Designing a minibinder for a Terrabacteria aldo/keto reductase

The surface this binder covers is an exposed, leucine-rich strand and the helices and loops around it. It belongs to an oxidoreductase of the aldo/keto reductase family, subgroup 1, from the Terrabacteria group. All structures here are computed, and every binding outcome is inferred from them rather than measured.

Target sequence: MLARLDTDYIDLLLLHQQFGDYMTAYQNMEKAVAEGKVRSIGLSNFESERLEEVLEAATIKPAALQVECHSYYQQDELKKRIAPYGTIIESWYPLGHGDNALLNEPLFLNLADKYGKTPAQIILRWHIQAGNAVFPRSLHHLDENIAIFDFSLTDEEMNQIKHLDKGTRYFTMTLEEQERAMGSWKPAD

Starting binder, 65 residues: LRIRPRHSRRPPRTLNGITIDPREAYEVLDDDGNVIAIEFQAYFRTASGELVPLIVISRARPSDL

Modelled complex:
């Protein structure tokens, strides 16, 4: 049963980084969609002007852009950049990183009490209502049941969460630092 | 939903120049313990031999369940 998910169907294929020959890679991803082998394609970690380079040249627009996104870094400007193309954010670090600051926010603690949920469940529900996708790799350290489809935050509660945006992120490498790091990358084996 | 690492002993597999590495994977499970999606590390090899990293996400099909 488990092996079926690595068969000849791919639901979403992401271009992982904005380095190397990303234009040729994306064009071949588009070809794979046209051939019916990949259902959807998208981008990851494209936040520089290379994002618009790909978006403007694409004949099949990316369905998703996987980037750091959470209640302290809500990506409102990036959402404006991608909205014309129908691209949505897929959040990584959706609960923040390591320091538990988001999980201990008084707003989220209060909402968790109101709805009989955990702060993590409130934050994940916020992502869904904000139009963000959350994928498995971003959640692999979460031990609790994510049960987030049996309640909804009100418009006022969503507006309260909007005010938590500090514009600060955990991943701070410059484009040059990222490019140098990718110069040494190779697959296992 | 629950998330767990998955390690497969299956070798990397290539599709349309895209190589999928099942050895770096994460499973998504529903509340009943069924796997509903998997994320894989993958890469694309250009004609010049350059490796461009990719991410593959596959959801369970109705036929997979």
């Amino acid at each position: 049963m488990l092996a079926r998910l690595d068969t000849d169907y791919i639901d979403l294929l992401l271009l992982h980084q904005q380095f190397g020959d990303y234009m040729t890679a994306y064009q071949n991803m588009e070809k794979a969609v046209a051939e019916g082998k990949v259902r959807s394609i998208g981008l990851s970690n494209f936040e520089s002007e290379r994002l618009e380079e790909v978006l403007e040249a694409a004949t099949i627009k990316p369905a998703a852009l996987q980037v750091e996104c959470h209640s302290y870094y809500q990506q409102d400007e990036l959402k404006k950049r991608i909205a014309p193309y129908g691209t949505i954010i897929e959040s990584w670090y959706p609960l923040g990183h390591g320091d538990n600051a988001l999980l201990n926010e008084p707003l989220f603690l209060n909402l968790a009490d109101k709805y009989g949920k955990t702060p993590a469940q409130i934050i994940l529900r916020w992502h869904i209502q904000a139009g963000n996708a959350v994928f498995p790799r971003s959640l692999h350290h979460l031990d609790e049941n994510i049960a987030i489809f049996d309640f909804s935050l009100t418009d006022e509660e969503m507006n309260q969460i909007k005010h938590l945006d500090k514009g600060t992120r955990y991943f701070t490498m410059t484009l040059e630092e990222q490019e140098r790091a990718m110069g040494s990358w190779k697959p296992a084996d | 939903l629950r998330i767990r690492p998955r390690h497969s002993r299956r070798p990397p597999r290539t599709l349309n120049g895209i190589t999928i590495d099942p050895r770096e994977a994460y499973e998504v499970l529903d509340d009943d313990g069924n796997v509903i999606a998997i994320e894989f590390q993958a890469y694309f090899r250009t004609a010049s031999g350059e490796l461009v990293p990719l991410i593959v996400i596959s959801r369970a099909r109705p036929s997979d369940l």

In the starting design, binder residues Pro53, Ile55 and Ile57 form backbone hydrogen bonds with the target between Asp11 and His16. Each mutant is built from and compared with the current lead, the best design so far.

1. Is it true that isoleucine in place of Glu27, with histidine in place of Phe40, would impair recognition of the target? Result: True, predicted recognition is impaired. In the lead, strand residue Glu27 has no lasting target contact, while Phe40 rests on target Leu5. The mutant cannot be placed reliably, so the cause is unclear. Neither mutation is kept.

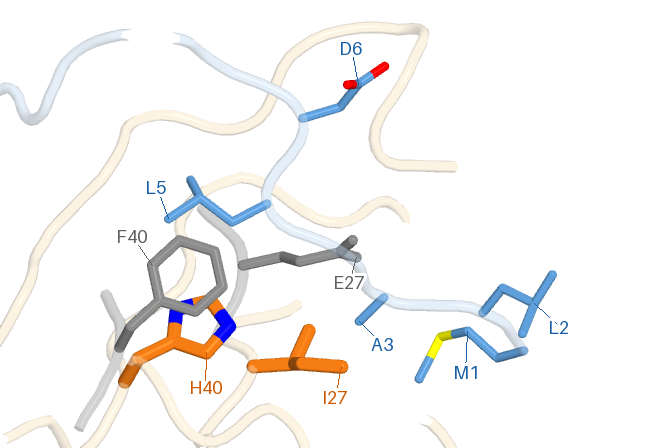
Histidine replaces Phe40 and isoleucine replaces Glu27, with old side chains gray, new ones orange, and target residues, including Leu2 and Leu5, blue. Throughout, dashed lines are the polar contacts of just the one model drawn; the text goes by what most predictions agree on, which may be fewer bonds.

2. Is the mutant with tyrosine in place of Phe40 predicted to bind more strongly? Result: No, it appears comparable. Either ring lies against target Leu5, and the added hydroxyl finds no evident partner. Phe40 stays.

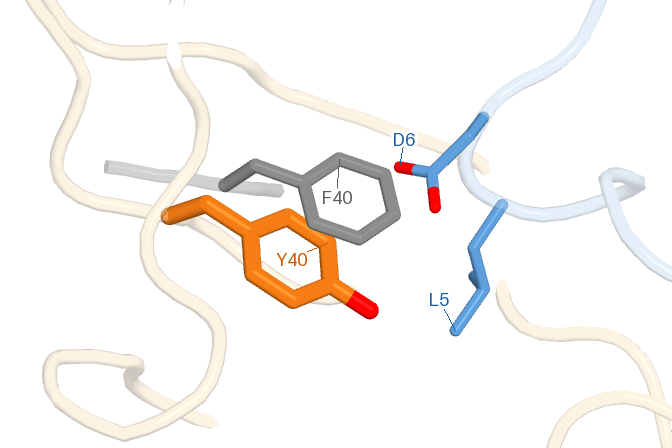
Tyrosine replaces Phe40, shown with target Leu5 and Asp6.

3. How does threonine in place of Ile55 affect affinity? Result: Predicted affinity decreases. Ile55 pairs its backbone with target Leu14 and nestles against target Leu14 and His16, whereas the mutant has no dependable binding arrangement. A smaller, polar side chain probably suits this spot less well, and Ile55 stays.

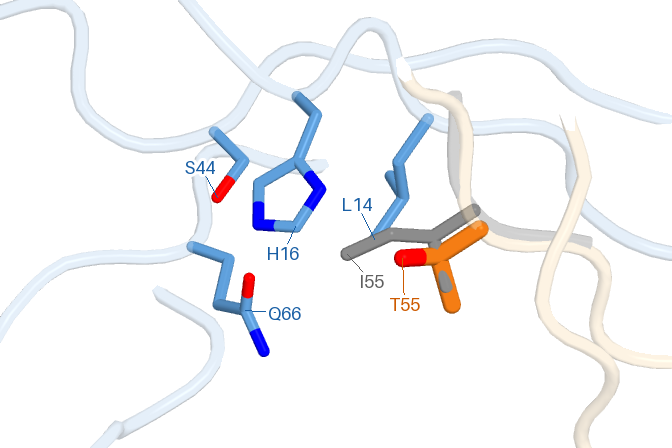
Threonine replaces Ile55, shown with target Leu14 and His16.

4. Does glutamine in place of Ile57 make a stronger or a weaker binder? Result: A far stronger one, by prediction. This strand position keeps its backbone bonds to target Asp11 and Leu12 and its packing against target Leu12 and Phe135, and adds a hydrogen bond to target Glu90. The amide probably satisfies a carboxylate that isoleucine cannot. This mutant becomes the current lead.

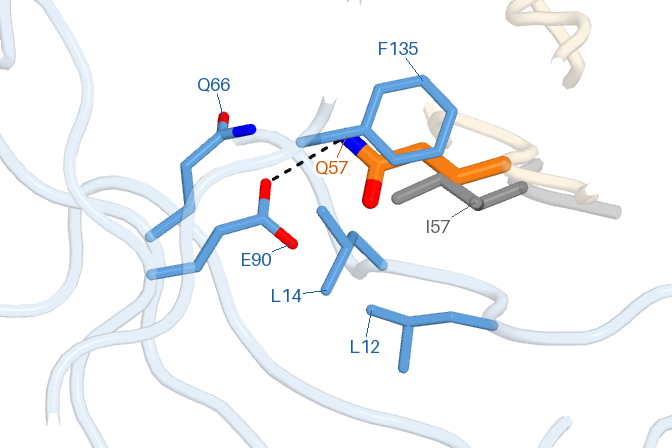
Glutamine replaces Ile57, shown with target Leu12, Glu90 and Phe135.

5. Would arginine in place of Tyr43, with phenylalanine in place of Ile55, impair recognition? Result: Yes, modelled recognition suffers. Arg43 bonds to the backbone of target Ala188 but gives up tyrosine's contact with target Trp185. On the adjacent strand, Phe55 holds target Leu14 but loses target His16. Either loss could matter, and both mutations are dropped.

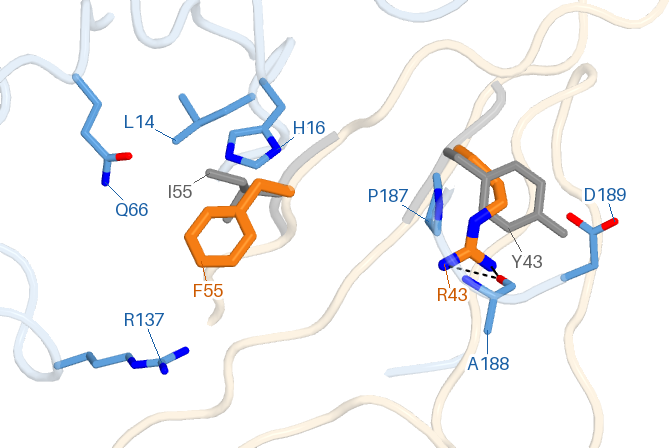
Phenylalanine replaces Ile55 and arginine replaces Tyr43, shown with target Leu14, His16, Pro187 and Ala188.

6. Is lysine in place of Leu54 predicted to strengthen binding? Result: No, binding appears far weaker. Leu54, on the pairing strand, sits against target Leu13 and Leu15. The mutant yields no trustworthy complex, plausibly because burying a charge among leucines is costly. Leu54 stays.

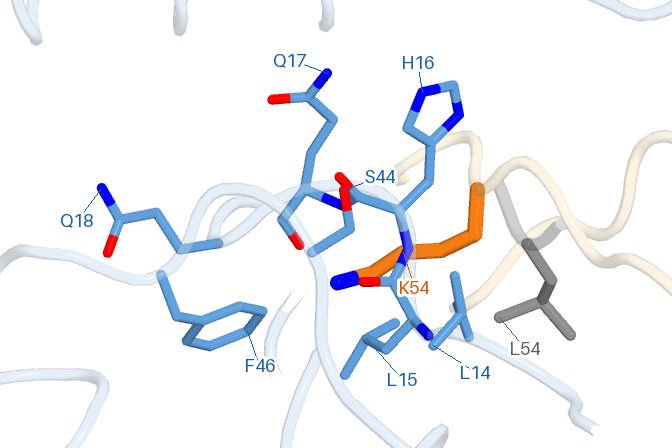
Lysine replaces Leu54, overlaid on the earlier design's pose with target Leu14, Leu15 and His16.

7. What do lysine in place of Arg10 and tyrosine in place of Ile20 do to affinity? Result: Computed affinity decreases. Loop residue Arg10 grazes target Ala3 and Arg4, and strand residue Ile20 grazes target Thr7 and Ile10. Neither replacement holds a contact, and binder Glu39 loses its salt bridge to target Arg137, so the cost may be indirect. The lead is unchanged.

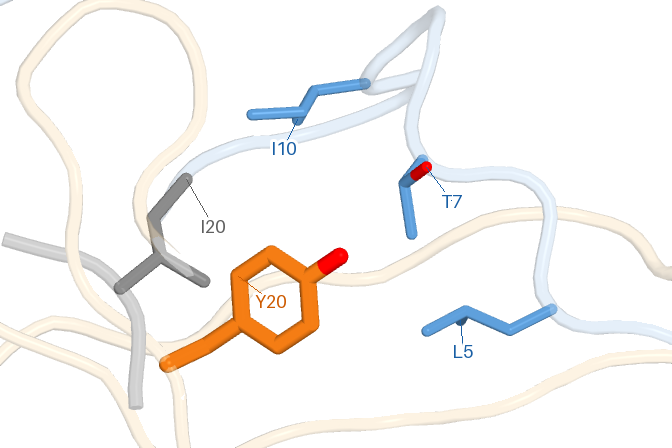
Tyrosine replaces Ile20, shown with target Leu5, Thr7 and Ile10.

8. With alanine in place of Val52 and arginine in place of Leu54, is the binder stronger or weaker? Result: It is predicted to be far weaker. Val52 normally touches target Ala25, but this mutant's placement is uncertain. As with lysine, a charge at position 54 is a likely cause, although alanine may contribute. Both are discarded.

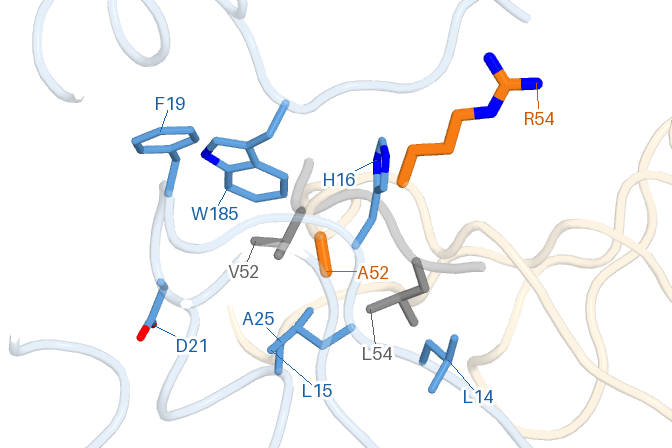
Arginine replaces Leu54 and alanine replaces Val52, shown with target Leu15, His16 and Ala25.

9. Is it true that phenylalanine in place of Tyr43, with valine in place of Phe44, would impair recognition? Result: Not true; predicted recognition improves. These strand neighbours keep target Pro187, Ala25 and Asn28 while releasing target Trp185 and Thr24. Binder Thr46 now reaches target Thr24 and hydrogen bonds to target Asp21, which may explain the gain. Neither mutation can be credited alone, and both enter the current lead.

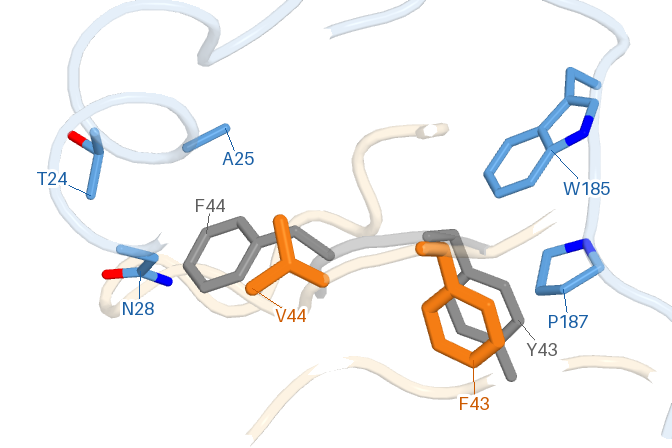
Valine replaces Phe44 and phenylalanine replaces Tyr43, shown with target Ala25, Asn28, Trp185 and Pro187.

10. Is the mutant with isoleucine in place of Leu15 and serine in place of Thr46 predicted to bind more strongly? Result: No, it appears to bind more weakly. Strand position 15 loses target Ile10, and Ser46 lacks threonine's hydrogen bond to target Asp21 and contact with target Ala25. These losses may add up, and neither mutation is kept.

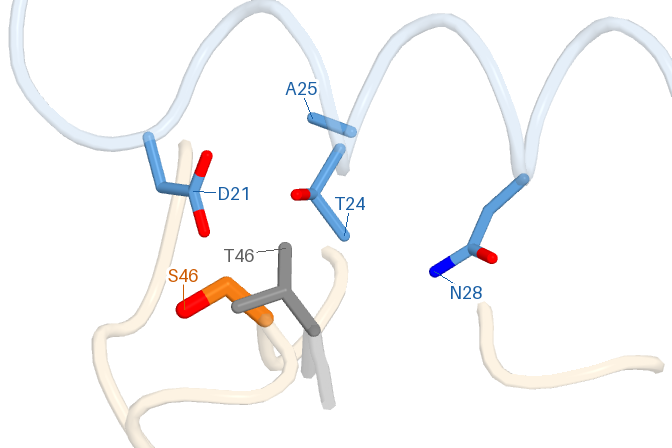
Serine replaces Thr46, shown with target Asp21, Thr24 and Ala25.

11. How does threonine in place of Leu15 affect affinity? Result: No discernible effect is predicted. Thr15 leaves target Ile10 and only brushes target Glu35, but binder Ile20 settles against target Thr7 and Ile10, perhaps compensating. The lead is unchanged.

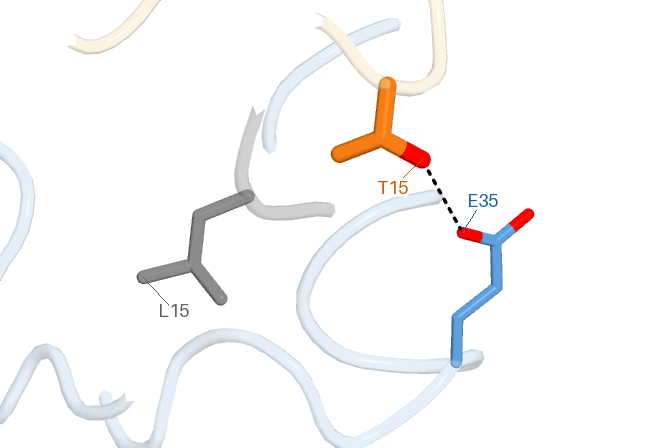
Threonine replaces Leu15, shown with target Glu35 and the old binder overlaid on the new pose.

12. Do tyrosine in place of Phe43 and glutamine in place of Glu50 make a stronger or a weaker binder? Result: Neither; modelled binding is equivalent. Tyr43 regains target Trp185, and strand residue Gln50 keeps the contacts with target Gly20 and Asp21 while removing a negative charge beside that aspartate. The contacts do not explain why this brings no gain. Neither mutation is kept.

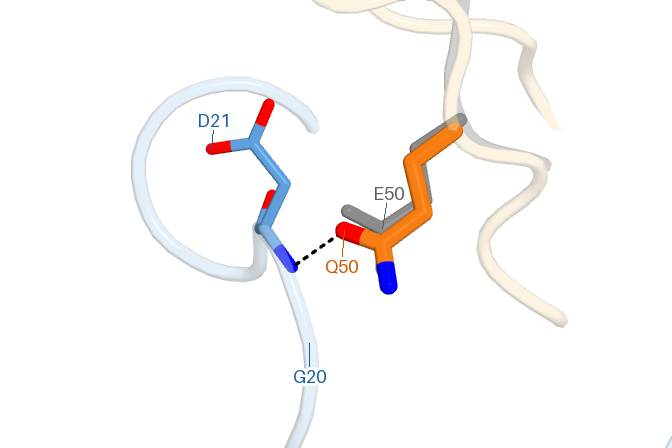
Glutamine replaces Glu50, shown with target Gly20 and Asp21.

13. Would tyrosine in place of Leu15, with threonine in place of Asn16, impair recognition? Result: No, predicted recognition stays steady. Position 15 trades target Ile10 for target Lys37, while loop position 16 moves from that lysine to target Asn28, Lys31 and Glu35. The exchanges seem to balance, and the lead stands.

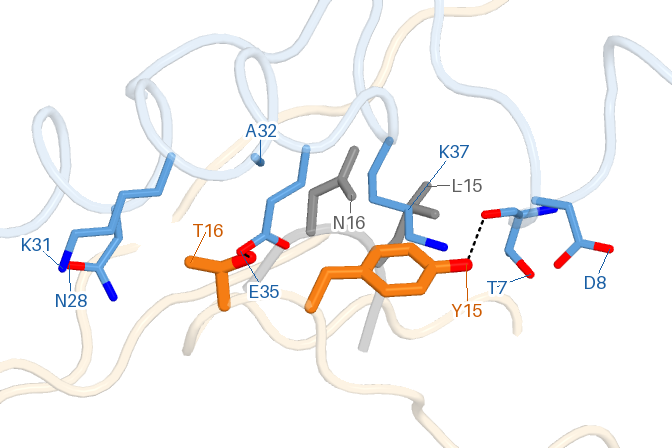
Threonine replaces Asn16 and tyrosine replaces Leu15, shown with target Lys31, Glu35 and Lys37 and the old binder overlaid on the new pose.

14. Is asparagine in place of Glu27 predicted to strengthen binding? Result: No, binding appears far weaker. Neither residue steadily touches the target, yet the binder shifts: its Ile3 loses target Arg137 and His140, and its Tyr26 also loses that arginine. Glu27 may support the binder's own shape, and it stays.

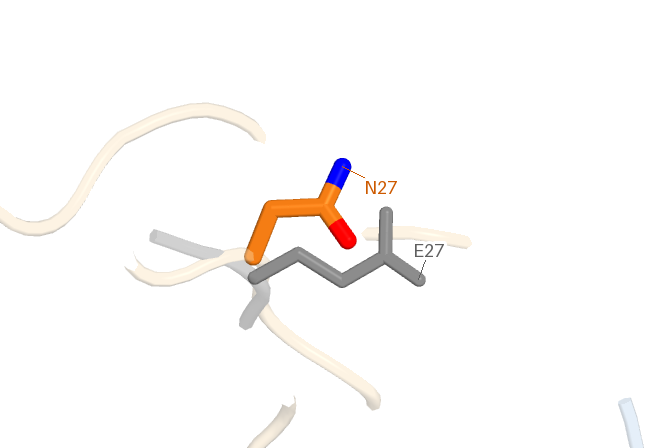
Asparagine replaces Glu27, with the old binder overlaid on the new pose and no target residue close enough to draw.

15. What does valine in place of Ala60 do to affinity? Result: Computed affinity is essentially unchanged. Alanine in this loop skims target Leu5, and valine skims target Leu2 as well, probably too lightly to matter. Ala60 stays.

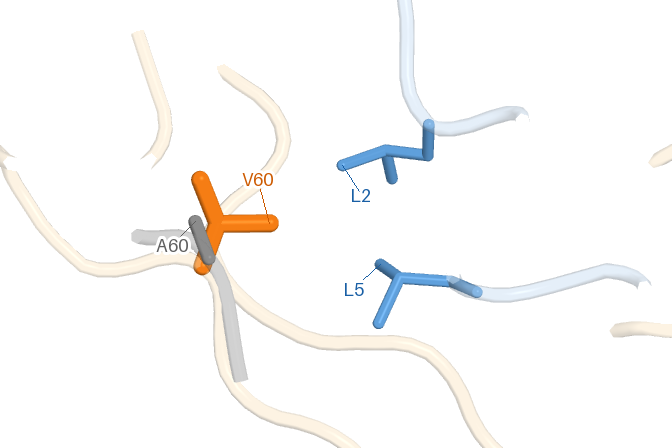
Valine replaces Ala60, shown with target Leu2 and Leu5.

16. With phenylalanine in place of Leu15, is the binder stronger or weaker? Result: It is predicted to be stronger. The side chain leaves target Ile10 for target Ala32, Lys37 and Val38, where a helix runs into a loop. A nonpolar ring plausibly suits these small hydrophobic groups and the lysine's carbon chain. Binder Arg10 also gains a salt bridge to target Asp8. This mutant becomes the current lead.

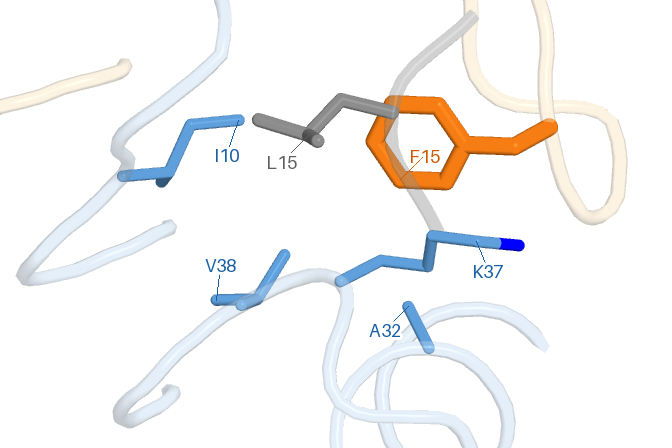
Phenylalanine replaces Leu15, shown with target Ile10, Ala32, Lys37 and Val38 and the old binder overlaid on the new pose.

17. Is it true that phenylalanine in place of Pro53, with arginine in place of Gln57, would impair recognition? Result: True, predicted recognition is impaired. Arg57 turns the hydrogen bond with target Glu90 into a salt bridge. Phe53 keeps its backbone bond but loses proline's fit against target His16, Met182 and Trp185, and binder Phe43 loses target Trp185 and Pro187. Lost packing is a plausible cause, though neither mutation is tested alone. Both are dropped.

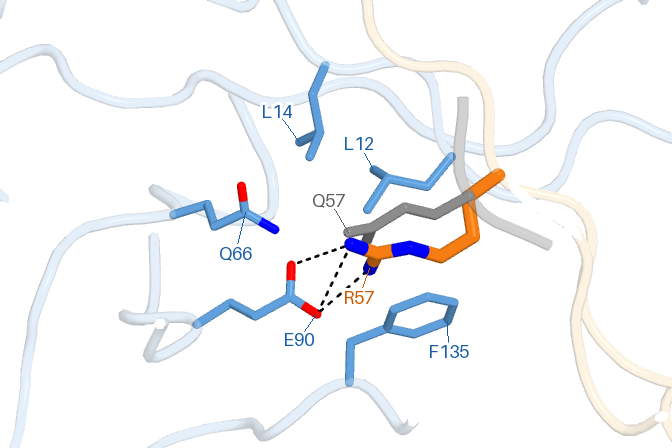
Arginine replaces Gln57, shown with target Leu12, Glu90 and Phe135.

18. How do histidine in place of Glu24 and phenylalanine in place of Val44 affect affinity? Result: Predicted affinity increases. Loop residue Glu24 touches only target Ala188, whereas His24 also meets target Asp189 and bonds to its backbone. Removing a negative charge near this acidic chain end may help. Phe44 regains target Thr24, although binder Thr46 loses its bond to target Asp21. Their contributions cannot be separated, and both mutations are kept.

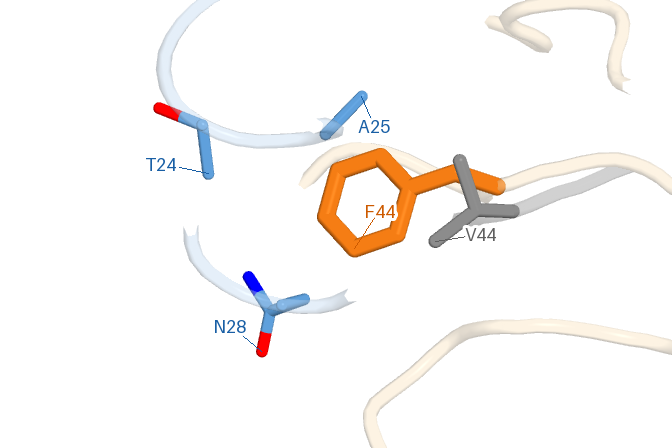
Phenylalanine replaces Val44, shown with target Thr24, Ala25 and Asn28.

This last mutant is the best overall and is predicted to bind far more strongly than the start. It differs by Phe15, His24, Phe43 and Gln57, with position 44 back at phenylalanine.

Final binder: LRIRPRHSRRPPRTFNGITIDPRHAYEVLDDDGNVIAIEFQAFFRTASGELVPLIVQSRARPSDL

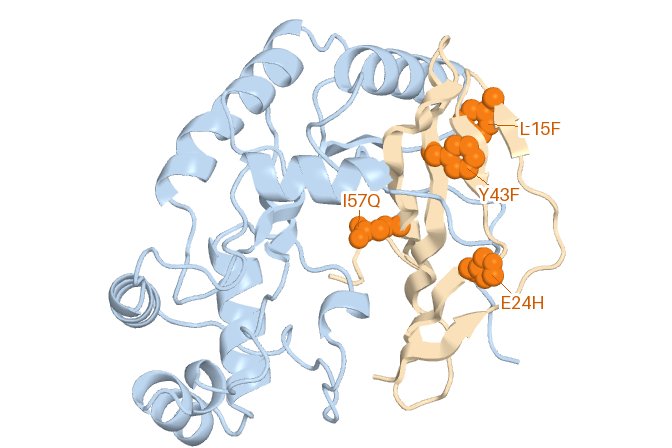
The whole final complex shows the target in pale blue, the binder in pale orange, and side chains that differ from the start as orange spheres.

The predictions favor a binder strand that pairs with the target's exposed strand and carries proline at 53, leucine at 54, isoleucine at 55 and, at 57, a glutamine that reaches target Glu90. Around it, they favor phenylalanine at 15 against target Ala32, Lys37 and Val38. Paired mutations give less certain support to an aromatic ring at 43 near target Pro187, a hydrophobic residue at 44 against target Ala25, and histidine at 24 beside the target's acidic end. They argue against positive charge at 54, threonine at 55, and possibly bulky rings at 53 or 55. They also favor keeping binder Glu27, even though it makes no steady contact with the target.